# Tuning an antibody Fv against an ArsR family regulator

The target was a bacterial transcriptional regulator of the ArsR family. Its site was largely helical, with adjoining strands and loops, and mixed hydrophobic side chains with charged ones.

Target sequence: MHIENCCKGLDDKTLKEIKEKMPKEEALYLLSDFFKVFGDSTRIKLIYALFNGEMCVGTIANLLDMSQSSVSHQLRILRNNRLVKTRKEGKLVYYSLDDKHVEAIYQMGLDHIMEKEVK

Starting Fv: VH: QVQLQQSGPRLVRPSQTLSLTCAISGDSITSSYVSWSWIRQSPSRGLEWLGRTISYYYGSNDYAVSVKSRITVNPDTSRNQFTLQLNSVTPEDTALYYCARGYYRLIFRGVYFDYWGQGTLVTVSS VL: QSALTQPASVSGSPGQSITISCTGTSSNRHIKIFYSWYQQHPDKAPKVLLYEDTERPSGVSSRFSGSKSGNTASLTISGLQAEDQADYHCSSSRFNQPPVFGGGTKLTVL

Structure prediction before any mutation:
Amino acid sequence: MHIENCCKGLDDKTLKEIKEKMPKEEALYLLSDFFKVFGDSTRIKLIYALFNGEMCVGTIANLLDMSQSSVSHQLRILRNNRLVKTRKEGKLVYYSLDDKHVEAIYQMGLDHIMEKEVK
Amino acid sequence: QVQLQQSGPRLVRPSQTLSLTCAISGDSITSSYVSWSWIRQSPSRGLEWLGRTISYYYGSNDYAVSVKSRITVNPDTSRNQFTLQLNSVTPEDTALYYCARGYYRLIFRGVYFDYWGQGTLVTVSS
Amino acid sequence: QSALTQPASVSGSPGQSITISCTGTSSNRHIKIFYSWYQQHPDKAPKVLLYEDTERPSGVSSRFSGSKSGNTASLTISGLQAEDQADYHCSSSRFNQPPVFGGGTKLTVL
């Protein structure tokens, strides 16, 4: 059974081009996993803290009222997804946002959810 | 084209309140990603940021520590303008006063001032 | 209240390059701070030249460039021209904090 009779608008040539230009399945899964990292309120708070600059685990734990082990776990998730980077200074490890894309994505998401409240 | 037009008295006596107005055209005082500041300039202090009003959802009015006890910056959305009130002025408040639009390309990277008013030289003397 | 120190004056000859420094009172590496630069001709309002340390707004000549090292931001003007004679102001800004201006630098083109 064909579905060609259920839609008008995009012709078969356009639909074929869309399908051919779709990113590879592996890239789509990676993109999905990337956005899932933002889908946690604890990680969102952690990213917010790092907009101010770099911080070690202890500082973040105090700021967010969390255990150091919980903060370290969340930072590992963020680092594995390239949302944060590290700098070592002696025995201390400082975390900061990996690049400006993290800031831009966060701002776009916040703008989207707040648009109704401004209007 | 964004334009900021200043108005207000140029002479104020000591202990009185300095009041200036900045009218906005080509933009809205409620626009996102902007704030509206007062900045003054004198030979002894150079440019000195005084305070701002912010219309976007994760900012609030704030003021420079040096004037915080005496200053208010008020938006007037119906007239698309904002005002400076600086109480209890002294001759040290004599300066060239500017209003300016602060623009945030990304709010997490701070602000820069892309449009400025023409300036109002305010003298505080008896 | 300026936490930013600029030289009071600098001078250069046409065609030369000059650099104006803007130094903060703290070199706290842990705080993310961004600098902007403004040109001001006599009797005119300031005009932005750079933001986020190195970025030029549309319409600003590539002769103006910026850099940052430690707690010092720098504005470099290459190919100095007579019309570059003006006052230059730096400002620092960061997330959720008031901006701060430097004391300003008078550039004389000899």

Residues are numbered sequentially along each chain. H: and L: mark the binder's heavy and light chains, and unprefixed residues belong to the target. Nothing was measured in a laboratory: every structure and outcome was computed. Each mutant was compared with the template, the best design up to that point.

## 1. H:Y58P

Introducing H:Y58P was predicted to leave binding essentially intact. In CDR-H2, H:Tyr58 had only grazed Gln107, Leu110 and Asp111, and proline made no lasting contact, so the aromatic ring appeared dispensable. The template was unchanged.

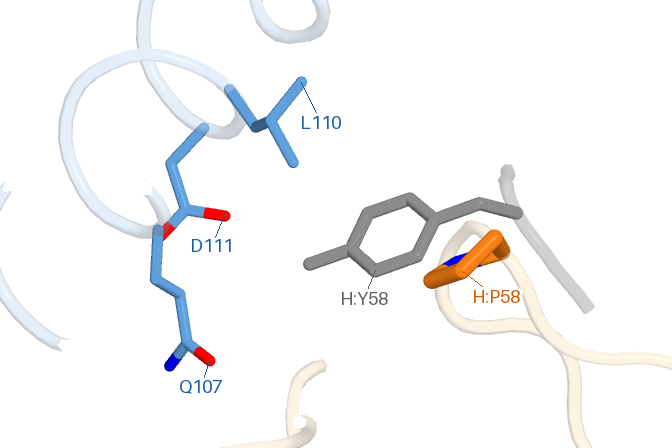
H:Y58P beside Gln107, Leu110 and Asp111, with the old side chain gray, the new one orange and target residues blue. The close-ups each come from a single predicted structure, whose polar contacts are dashed; the discussion ignores those that don't recur across predictions.

## 2. L:H30N

Introduced into CDR-L1, L:H30N roughly conserved the predicted affinity and was not retained. Like histidine, asparagine lay against Glu54 and Tyr94 and hydrogen-bonded to Glu54 through both backbone and side chain. An amide could apparently stand in for the imidazole.

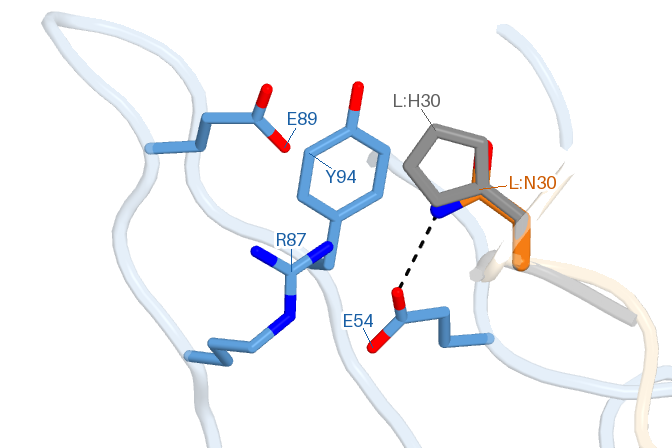
L:H30N with Glu54, Arg87, Glu89 and Tyr94.

## 3. L:K32R

Following L:K32R, the binder was expected to hold the target more tightly, and it became the template. Arginine preserved lysine's backbone hydrogen bond with Asn52 and salt bridge with Glu103. It also packed against Phe51, Asn52 and Gly53 and donated a hydrogen bond to the Phe51 backbone. Its broad guanidinium group probably helped by serving several partners at once.

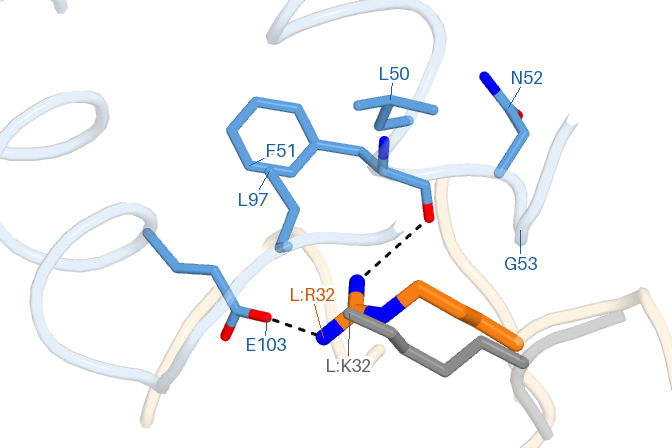
L:K32R among Phe51, Asn52, Gly53 and Glu103.

## 4. H:F108K, L:R29Q and L:H30W

With H:F108K, L:R29Q and L:H30W, the modelled interaction was strongly disfavoured, and the template stood. No reliable binding arrangement emerged. H:Phe108 had rested against Phe51, Glu103, Tyr106 and Gln107, a partly aromatic surface that might suit lysine poorly. L:His30 had engaged Glu54 and Tyr94, whereas L:Arg29 had only brushed Glu54. The three effects could not be separated.

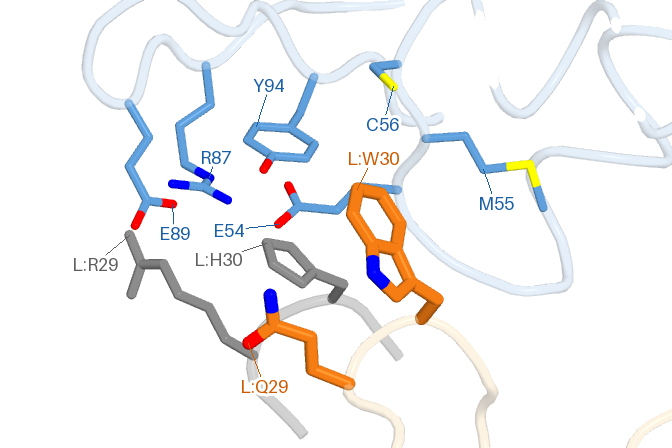
L:H30W and L:R29Q near Glu54, Arg87, Glu89 and Tyr94.

## 5. H:Y33N, H:F108L and L:R32W

The H:Y33N, H:F108L and L:R32W mutant looked like a large step backward in predicted binding and was discarded. It could not be placed on the target with confidence. Plausibly, too much was removed together: the H:Tyr33 hydrogen bond to Asp111, the H:Phe108 ring, and the L:Arg32 charge paired with Glu103.

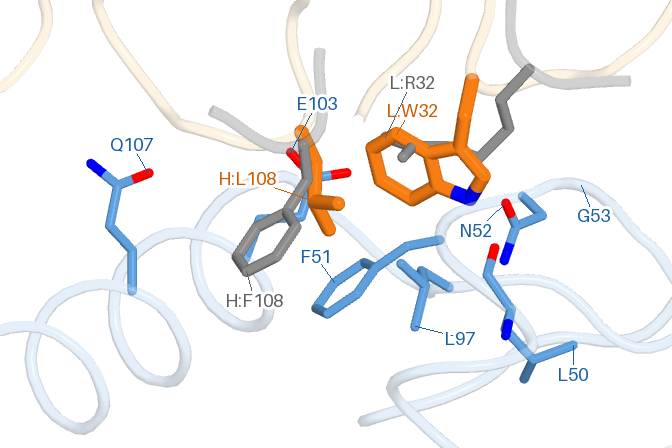
L:R32W and H:F108L superimposed on the template's pose, near Phe51, Asn52, Glu103 and Gln107.

## 6. H:Y33I, H:Y56F and L:H30A

Introducing H:Y33I, H:Y56F and L:H30A lowered predicted binding, so none was kept. H:Tyr33 had packed against Gln107 and Asp111 and hydrogen-bonded to the latter, but isoleucine merely skimmed Gln107. L:Ala30 kept only the backbone bond with Glu54, and H:Phe108 drew away from Glu103. Neither ring at H:56 made steady contact, which made the other two mutations likelier causes.

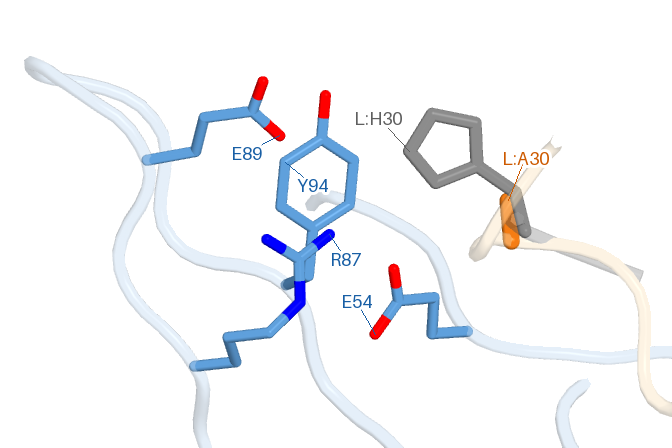
L:H30A with Glu54, Arg87, Glu89 and Tyr94.

## 7. H:Y103K

Placed in CDR-H3, H:Y103K gave about the same computed affinity, and the template remained. Neither side chain engaged the target consistently, which probably explained the tolerance.

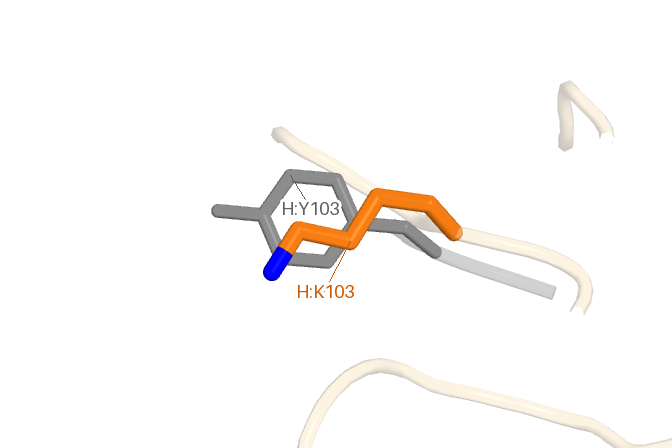
H:Y103K, with no target residue near enough to draw.

## 8. H:Y33T, H:F108W and L:H30Q

Following H:Y33T, H:F108W and L:H30Q, the Fv was predicted to bind less tightly and was set aside. Tryptophan kept phenylalanine's partners, reached Leu110 and hydrogen-bonded to the Glu103 backbone, while L:Arg29 gained a salt bridge with Glu54. However, H:Thr33 scarcely reached Asp111, and L:Gln30 kept its packing but lost both hydrogen bonds with Glu54. Those losses may have outweighed the gains, although no mutation was tested alone.

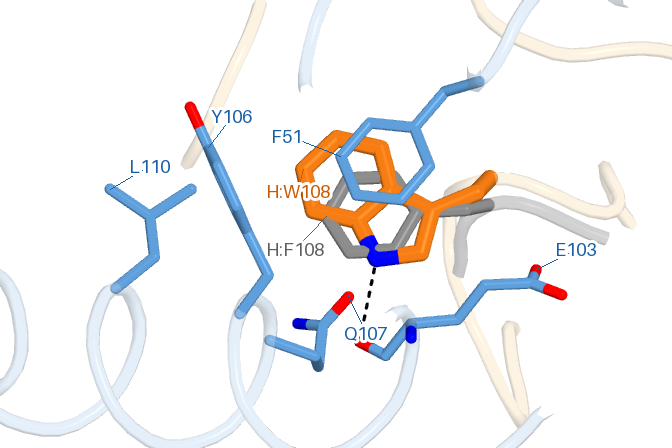
H:F108W among Phe51, Glu103, Tyr106, Gln107 and Leu110.

## 9. H:I107R

Under H:I107R, the computed interaction was disfavoured, and isoleucine stayed. Both residues packed against Gln107 and hydrogen-bonded to it through their backbone, so the local contacts did not explain the decline. Elsewhere, H:Phe108 lost its packing with Glu103, as did L:Arg32 with Asn52.

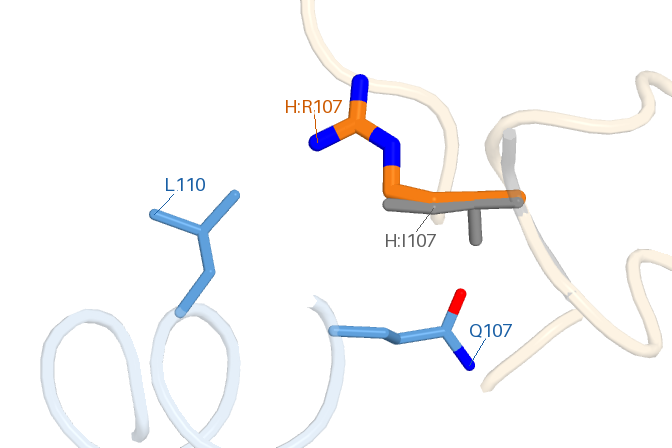
H:I107R beside Gln107 and Leu110.

## 10. H:R105E

The H:R105E mutant looked like an improvement in predicted binding and became the template. Arginine had lightly touched Gln107 and the similarly charged Lys100, whereas glutamate formed a salt bridge with Lys100. H:Leu106 and H:Arg109 also settled against that lysine, the latter despite its own positive charge. Better charge matching was the likely benefit. The two packing contacts lost in mutant 9 disappeared here too, suggesting that neither was essential.

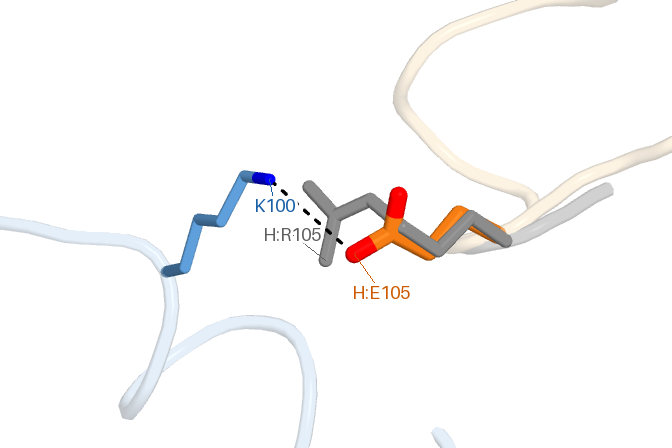
H:R105E beside Lys100.

## 11. L:E55D

Introducing L:E55D left predicted binding much as it was, and the mutation was not adopted. In CDR-L2, aspartate turned a glancing contact with Lys100 into a salt bridge, while H:Tyr57 lost its packing with Leu110. Because Lys100 already paired with H:Glu105 and L:Glu52, another acidic partner may have added little.

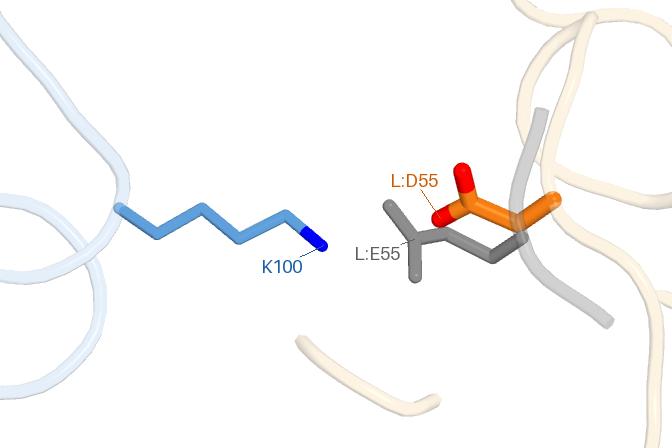
L:E55D beside Lys100.

## 12. H:R109K

Introduced into CDR-H3, H:R109K severely compromised the modelled affinity and was rejected. Arginine had packed against Lys100 and Glu103 and formed a salt bridge with Glu103, but lysine hardly reached either. Lys100 also lost its salt bridges with H:Glu105 and L:Glu52 and its packing with H:Leu106. Positive charge alone seemed unable to replace arginine's reach and hydrogen-bonding geometry.

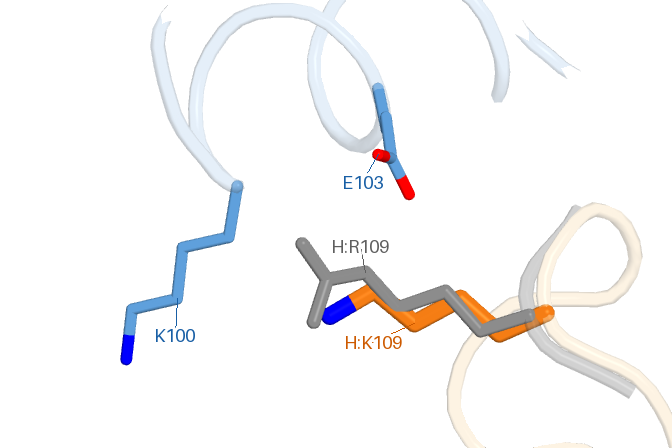
H:R109K with Lys100 and Glu103.

## 13. H:R109Y, L:H30Y and L:R32Y

Following H:R109Y, L:H30Y and L:R32Y, binding was expected to be far weaker, and the template was kept. No dependable complex was obtained. Both arginines that paired with Glu103 had been replaced by neutral rings, a plausible cause, although losing L:His30 beside Glu54 could also have contributed.

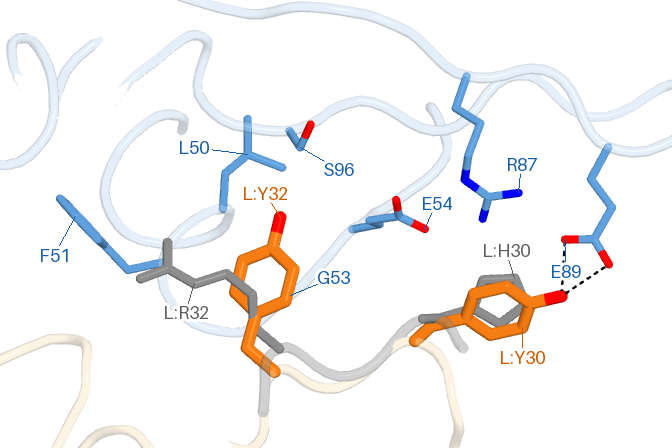
L:H30Y and L:R32Y near Phe51, Gly53, Glu54 and Arg87.

## 14. H:R109S

Under H:R109S, the predicted interaction was heavily disfavoured, so arginine stayed. The short, neutral serine gave up the salt bridge and only grazed Glu103. H:Phe108 also lost its packing with Leu110, and L:Arg32 with Phe51. As with lysine, the effects spread, suggesting that arginine helped organise the surrounding interface.

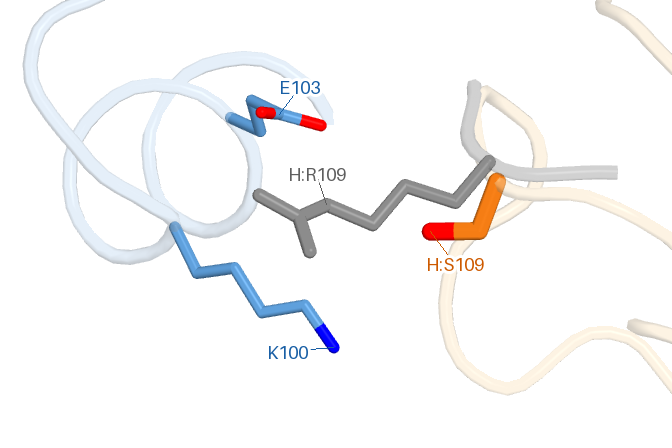
H:R109S with Lys100 and Glu103.

## 15. H:S32K, H:S55L and L:R29K

The H:S32K, H:S55L and L:R29K mutant looked like a gain in computed affinity, and all three mutations were kept. L:Arg29 had sat near the positive Arg87, whereas L:Lys29 formed a salt bridge with Glu89. Neither serine had made steady contact; H:Lys32 now brushed Glu115, while H:Leu55 found no regular partner. H:Phe108 regained its packing with Glu103. Exchanging repulsion for attraction at L:29 was a reasonable explanation, but no mutant isolated it.

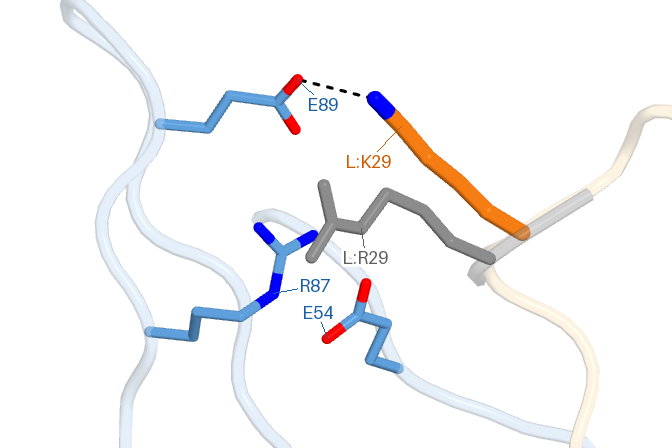
L:R29K with Glu54, Arg87 and Glu89.

## What the target wanted

Mutant 15 was the best design, carrying L:K32R, H:R105E, H:S32K, H:S55L and L:R29K. It ranked far above the start in predicted binding, with an interface modelled at moderate confidence.

Final Fv: VH: QVQLQQSGPRLVRPSQTLSLTCAISGDSITSKYVSWSWIRQSPSRGLEWLGRTILYYYGSNDYAVSVKSRITVNPDTSRNQFTLQLNSVTPEDTALYYCARGYYELIFRGVYFDYWGQGTLVTVSS VL: QSALTQPASVSGSPGQSITISCTGTSSNKHIRIFYSWYQQHPDKAPKVLLYEDTERPSGVSSRFSGSKSGNTASLTISGLQAEDQADYHCSSSRFNQPPVFGGGTKLTVL

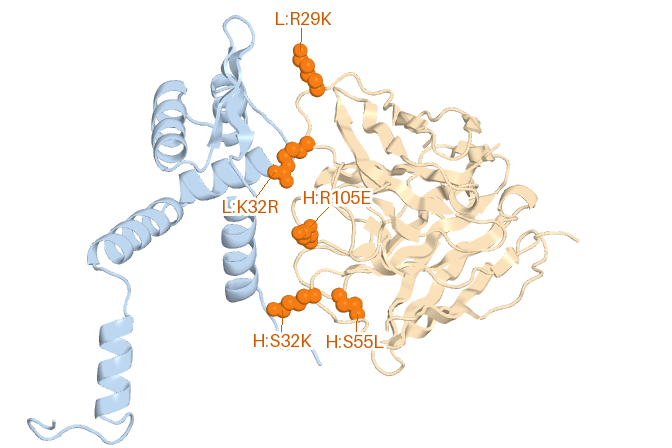
The final complex, with the target pale blue, the binder pale orange and side chains differing from the start as orange spheres.

The predictions favoured arginine at both H:109 and L:32, each paired with Glu103 and each preferred to lysine. They also favoured glutamate over arginine at H:105 near Lys100, although L:Glu52 supplied the steady salt bridge there in the final model. Lysine at L:29, facing Glu89, was supported only in combination.

The best models placed H:Phe108 against Phe51, Tyr106 and Leu110, L:Phe95 against Tyr48 and Phe51, and H:Leu106 against Ala104. They used H:Tyr33 and H:Tyr57 to hydrogen-bond with Asp111, and L:His30 with Glu54, where asparagine served about as well.

The predictions argued against replacing H:Arg109, exchanging H:Ile107 for arginine, or altering several of these central contacts at once.